# Fitting a nanobody to a bacterial cupin domain

Let's begin with the surface the binder covered: a patch of strands and loops, rich in charged side chains, on a bacterial (S)-ureidoglycine aminohydrolase cupin domain-containing protein. Every structure and binding effect here was predicted by computation, and none was measured.

Here is the target: MIDLSVFTALSGIDLGQLKDKPTTLNPGQQEAAHSLWTSPDGVLEIGLWECTPGQFTADRSAAAEFCYFLEGRIVMTHLDGTKKTLGPGDAIMLPKGWKGTWEIQEHTRKIFVFFEG

And here is the starting nanobody: EVQLVESGGGLVQPGGSLRLSCAASGFPLSKYRMSWVRQAPGKGLEWIGRINDKGKTSYNPSLESLVTISRDNSKNTLYLQMNSLRAEDTATYYCARNDPFNFPDVNGFDYWGQGTTVTVSS

In silico complex, binder last:
Amino acid sequence: MIDLSVFTALSGIDLGQLKDKPTTLNPGQQEAAHSLWTSPDGVLEIGLWECTPGQFTADRSAAAEFCYFLEGRIVMTHLDGTKKTLGPGDAIMLPKGWKGTWEIQEHTRKIFVFFEG
Amino acid sequence: EVQLVESGGGLVQPGGSLRLSCAASGFPLSKYRMSWVRQAPGKGLEWIGRINDKGKTSYNPSLESLVTISRDNSKNTLYLQMNSLRAEDTATYYCARNDPFNFPDVNGFDYWGQGTTVTVSS
């Protein structure tokens, strides 16, 4: 039997208690996440994430990530210094192997899809 | 209480092989993504690879030909097999449990072991 997963009211879902972000460059920066769906082999995951202002490092050597931003303002900086600014309604695809930093300029919420394959 | 204890480090000659162990307690190893990480003297952390909760592995591309990660669920133990070791592989090797919601980042860990030291001497 195929069972369809439906996710509604994504901007309003309570993601739980904020926790310190382990990769932060600005002590006190916090994040929360909520998993919506994980594939049977564990290589795909869809979820929601939120984060408070600050900068953090990111290393996607293990998984690619698609992000669609529901709120906030984010600047991503690739290793070569190239910057991308994102806000509500914007999306970005971070390929496996991407490394850089994120600057969260306003409280930010995204839906994400991670792919470990 | 979550604990991770690495063992199996030591002195090995260049070209040799070594298998490191990480005994986990306080949680079922098979239900978490687990990583191996290393730190050479005076250097930063380098992610080696990971096994997910379904047994699928992924590796740092620069190390992929040299390493194999496996686990034994009956012993709640994670392994790192290293082959064709070189002097630059001298490091302290750590096992770490990936944070469930920070797992895409190779540095997003919620628990670490104390490490085991591998020395590759010519």

Numbering runs sequentially along each chain, with no antibody scheme. At the start, the binder's CDR3 reached from target K19 and E31 across to D59 and R60, while binder R33 in CDR1 and R50 in CDR2 formed salt bridges with target E116. Each round built on the best design so far.

## Round 1: S58Q/N102D

The S58Q/N102D variant's predicted affinity was maintained. In CDR2, serine had only grazed target A62, whereas glutamine hydrogen-bonded to the backbones of A62 and E116. In CDR3, aspartate traded a hydrogen bond with target E31 for a salt bridge to K21, leaving its charge beside the acidic E31. Gains and costs may have cancelled, and neither change was kept.

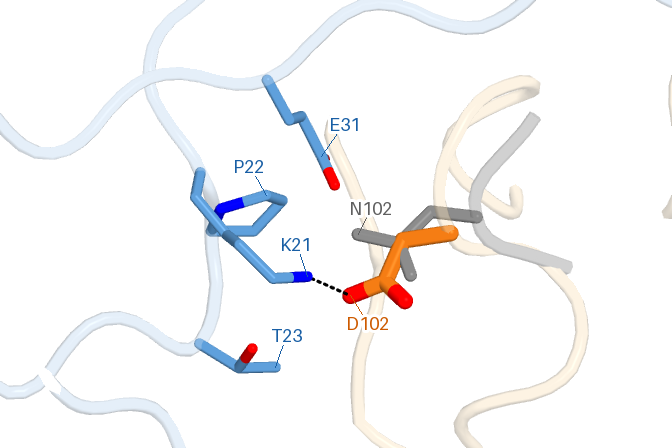
N102D near target K21, P22, T23 and E31, with the old side chain gray, the new one orange and target residues blue. These views use one predicted model apiece and draw its polar contacts as dashes; a bond that most other predictions lack is treated as absent in the text.

## Round 2: S58N

The S58N form was predicted to perform on a par with the starting design. Asparagine's amide hydrogen-bonded to target K96 and to the backbones of A62 and E116. Those extra bonds brought no clear benefit, so serine stayed.

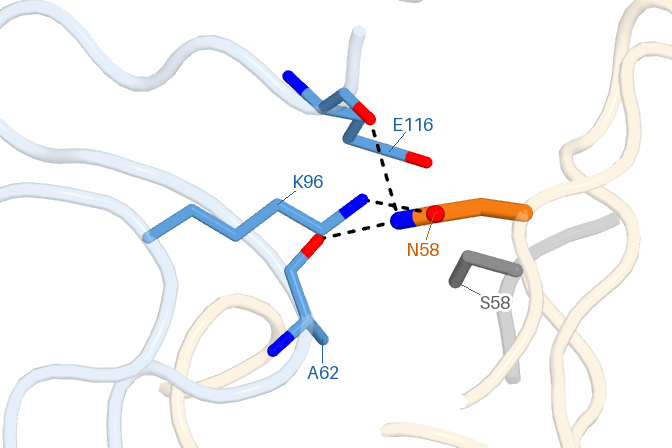
S58N beside target A62, K96 and E116.

## Round 3: P104E

Introduced into CDR3, P104E left the computed affinity about where it was. Glutamate lay against target R60 and F114, as proline had, and added a salt bridge to R60. The cost of drawing a charge out of water may have offset that attraction. The change was dropped.

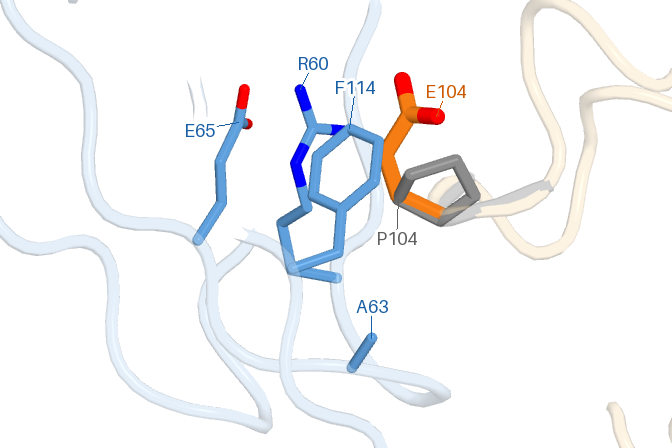
P104E among target R60, A63, E65 and F114.

## Round 4: N102R/D105Y

Within CDR3, N102R/D105Y sharply decreased predicted affinity, and the variant could not be placed reliably on the target. Binder N102 had hydrogen-bonded to target E31, while binder D105 had held the backbone of target D59 and paired with R60. Tyrosine cannot supply that salt bridge, a plausible cause, though either change could have been responsible. Both were discarded.

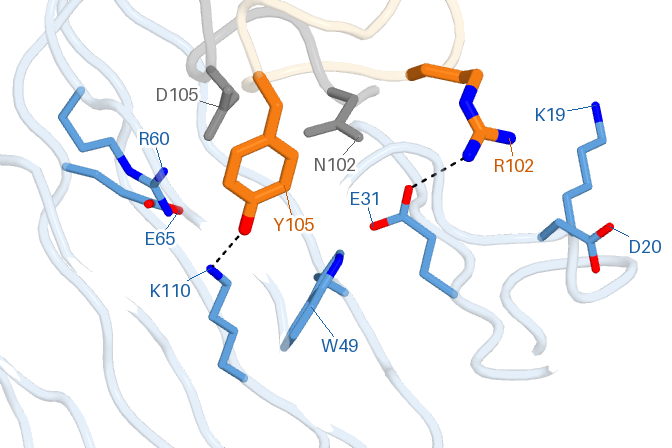
N102R/D105Y with target residues including K19, E31, W49 and R60.

## Round 5: N102D/F103R/P104G

Predicted affinity for N102D/F103R/P104G went up. Binder F103 had rested against target E45 and F114; arginine kept both contacts and gave E45 a salt-bridge partner. Binder D102 paired with target K21 and hydrogen-bonded to T23, despite the nearby E31, while G104 gave up most of proline's packing.

It is tempting to credit arginine, since a positive charge suits a glutamate better than a phenyl ring does. But glycine may also have let the loop resettle, and no variant separated these effects. All three were carried forward.

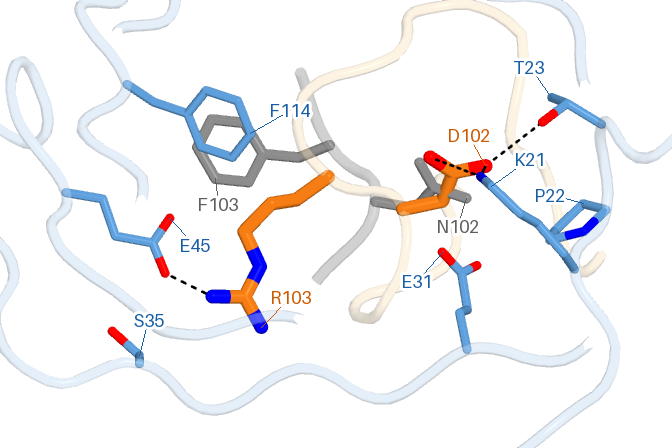
N102D and F103R with target K21, T23, E31, E45 and F114.

## Round 6: N52R/K54L/G108D

The N52R/K54L/G108D variant's modelled affinity fell steeply, with no dependable structure to explain why. In CDR2, N52 had hydrogen-bonded to target G42 and E116, and K54 had leaned on D41 and G42. In CDR3, G108 had skimmed target P22 and T23. Crowding, or the loss of lysine beside an acidic loop, might have been to blame. None of the changes survived.

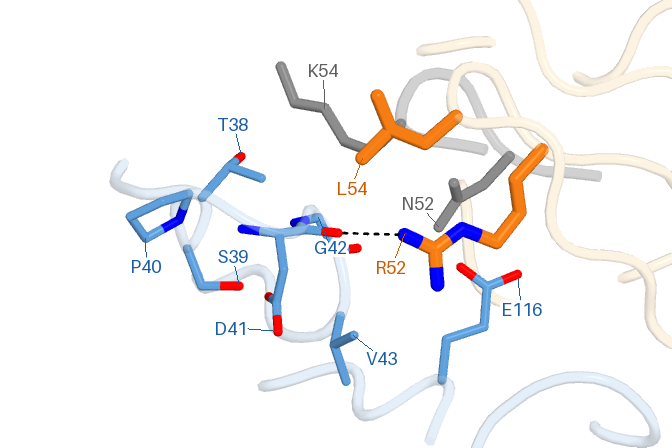
N52R and K54L beside target T38 through V43 and E116.

## Round 7: N107W

The N107W form was predicted to outperform the best design so far. This CDR3 asparagine had scarcely reached target T23 and D59. Tryptophan both lay against D59 and hydrogen-bonded to it. Here we can credit a single change, probably because the indole offered a broad surface and a hydrogen-bond donor together. W107 was kept.

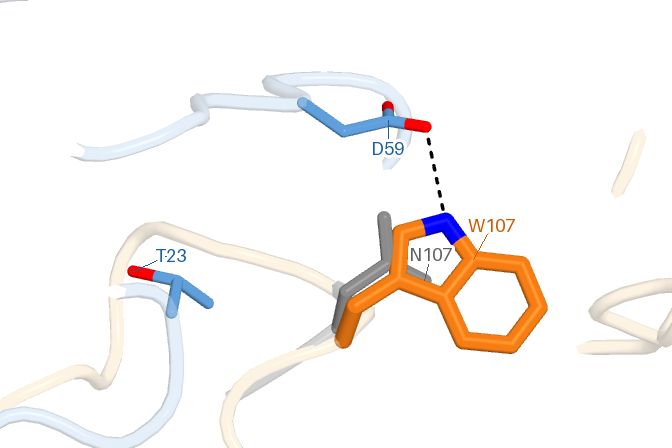
N107W next to target T23 and D59.

## Round 8: F101Y/V106K

Introduced into CDR3, F101Y/V106K improved the computed affinity. Tyrosine covered the same patch as phenylalanine, target K19, E31, A32 and A33. Lysine preserved valine's backbone hydrogen bond with target D59 and turned a packing contact with S61 into a hydrogen bond. More polar side chains may have suited these surroundings, although CDR1 and CDR2 contacts shifted too. Both changes went forward.

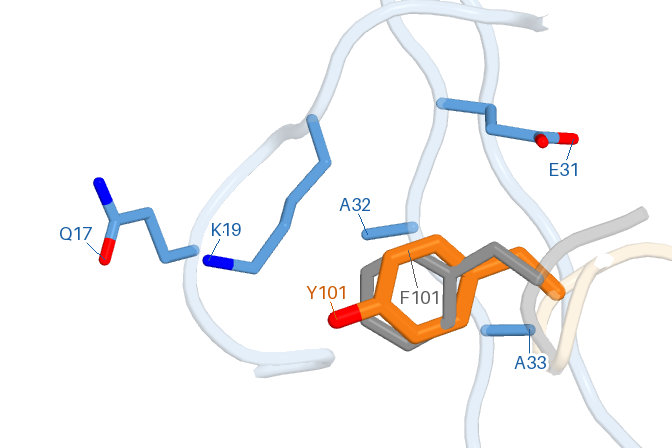
F101Y against target Q17, K19, E31, A32 and A33.

## Round 9: Y101A/K106P

Within the binder, Y101A/K106P decreased predicted affinity. Alanine still touched target E31 and A32 but fell short of K19 and A33. Proline, which has neither a backbone NH nor a polar side chain, lost the hydrogen bonds to target D59 and S61. Either loss could have mattered, and the pair was dropped.

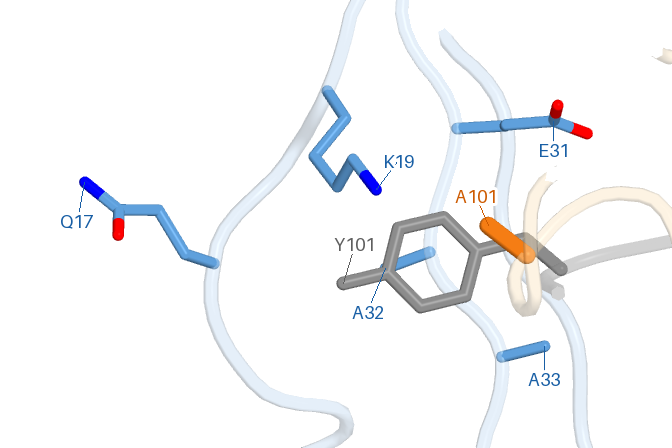
Y101A near target Q17, K19, E31, A32 and A33.

## Round 10: D102Y/D105N

Predicted affinity for D102Y/D105N went far down, and no trustworthy binding arrangement emerged. Binder D102 had by then been pairing with target K21 and R60, and binder D105 with R60. Even asparagine, so close to aspartate in shape, lacks the charge for a salt bridge. Neutralizing both positions probably removed important attraction, and both aspartates stayed.

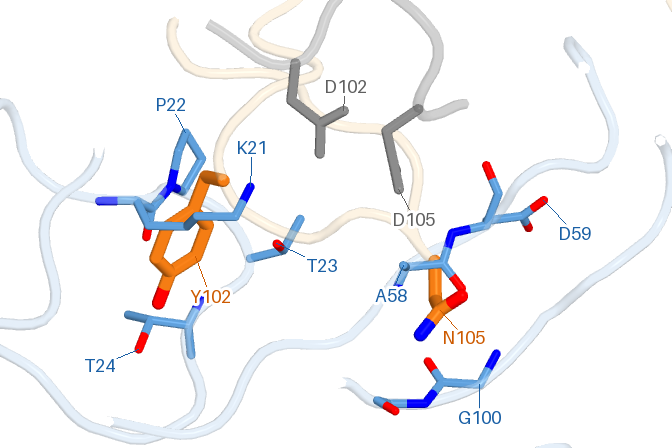
D102Y/D105N laid onto the earlier design's pose, near target K21, T23, A58 and D59.

## Round 11: D99H/D105L/W107H

The D99H/D105L/W107H variant's expected affinity decreased greatly, and its position on the target was uncertain. In CDR3, D99 had paired with target K21, D105 with R60, and W107 had rested on D59. Notice that tyrosine, asparagine and now leucine at binder position 105 each accompanied a large loss. That pointed to the aspartate, although it was never changed alone. The variant was set aside.

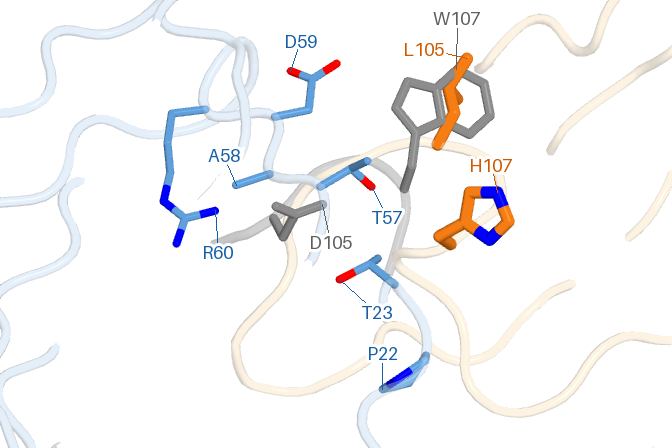
D105L and W107H laid onto the earlier design's pose, near target T23, A58, D59 and R60.

## Round 12: R33Y/Y101A/K106I

The R33Y/Y101A/K106I form was computed to bind about as well as the best design so far. In CDR1, tyrosine gave up arginine's salt bridge to target E116 and its hydrogen bond to G42. Alanine again covered less surface. Isoleucine kept the backbone bond to target D59 and nestled against S61 and A62, where binder W47 and R50 also gained packing. The contacts did not clearly explain why the losses were tolerated. Nothing was carried forward.

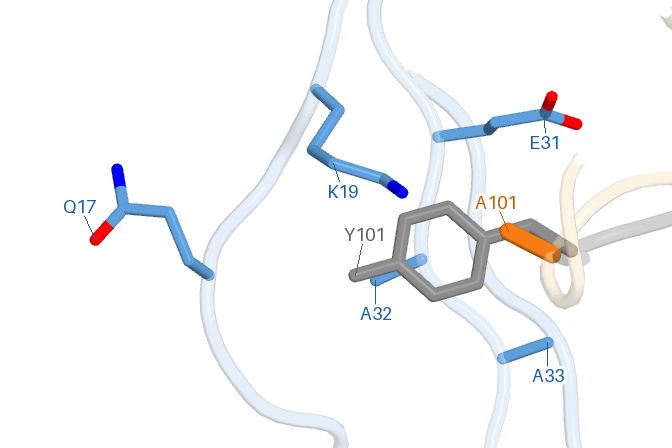
Y101A beside target Q17, K19 and E31 through A33.

## Round 13: K56Y

Introduced into CDR2, K56Y conserved the predicted affinity. Lysine had only brushed target D41 and V43, whereas the tyrosine ring settled against V43 and E116. That added packing was apparently too little to make a difference, and lysine remained.

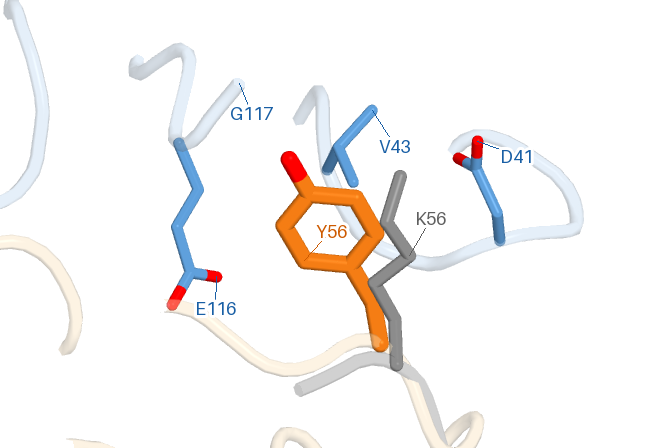
K56Y with target D41, V43, E116 and G117.

## Round 14: Y101A

On its own, the Y101A change decreased the binder's modelled affinity. Contact with target K19 and A33 disappeared, as did the salt bridge from binder D102 to target R60. The ring probably covered the strand surface and helped position its neighbors, which suggests that the accompanying changes in round 12 had compensated for its absence. Y101 was retained.

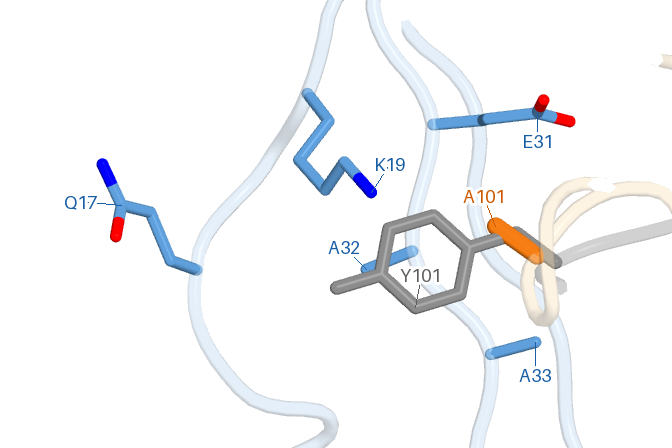
Y101A facing target Q17, K19, E31, A32 and A33.

## Round 15: R50N/K54I

Predicted affinity for R50N/K54I dropped sharply, leaving no reliable complex to inspect. Binder R50 had formed a salt bridge with target E116, and binder K54 had lain against target D41. Stripping two positive charges from CDR2 probably suited this acidic region poorly, though their separate contributions remained unknown. Both changes were rejected.

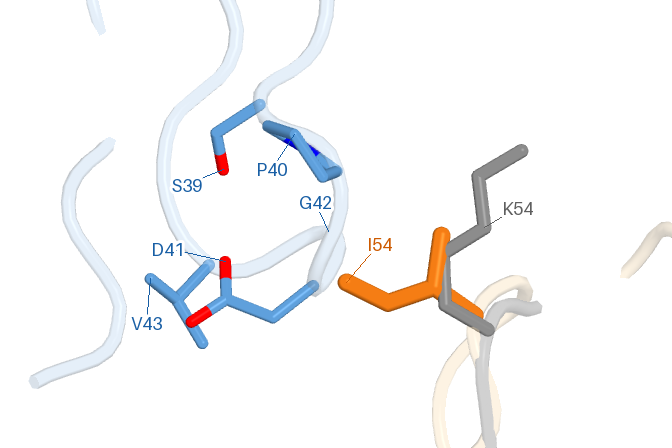
K54I laid onto the earlier design's pose, beside target S39 through V43.

## Round 16: K56Y/S58N

The K56Y/S58N variant's predicted affinity increased. Tyrosine again replaced a glancing contact with packing against target V43 and E116. Asparagine kept the hydrogen bond that serine was by then making to target E116, pressed against that residue and also bonded to the backbone of A62.

Recall that neither change had helped alone. They may have cooperated around E116, but S58N had been tried singly only on the starting design, so the remodelled CDR3 could also have mattered. Both were kept.

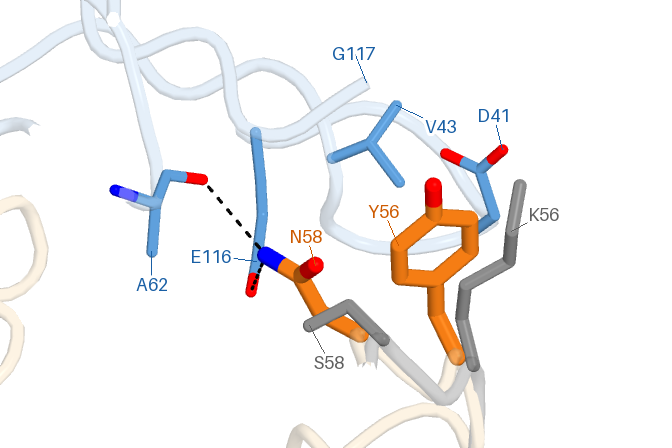
K56Y/S58N with target D41, V43, A62, E116 and G117.

## The resulting design and what this target wants

The best design overall carried K56Y/S58N/F101Y/N102D/F103R/P104G/V106K/N107W. It was predicted to bind far better than the start, with a confidently modelled interface.

Here is its sequence: EVQLVESGGGLVQPGGSLRLSCAASGFPLSKYRMSWVRQAPGKGLEWIGRINDKGYTNYNPSLESLVTISRDNSKNTLYLQMNSLRAEDTATYYCARNDPYDRGDKWGFDYWGQGTTVTVSS

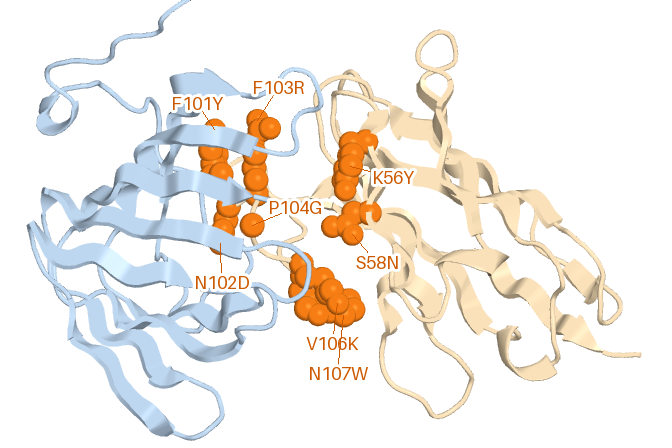
The whole final complex, with the target pale blue, the binder pale orange and side chains that differ from the start as orange spheres.

So what should you take away? In the binder's CDR3, the predictions favored matched charges: aspartates at 102 and 105 toward target K21 and R60, and arginine at 103, alongside glycine at 104, toward target E45. They favored an aromatic ring at binder 101 over target E31 through A33, and tryptophan at 107 against target D59. Binder position 106 accommodated valine, lysine or isoleucine, all of which kept the backbone hydrogen bond to D59.

In CDR2, they favored keeping R50 and K54 opposite target E116 and D41, with tyrosine at 56 and asparagine at 58 together around E116.

They argued against proline at binder 106, shrinking the ring at 101 and, most strongly, variants that removed D105 or put a hydrophobic residue in place of K54. Of those warnings, only the one about position 101 rested on a change made alone.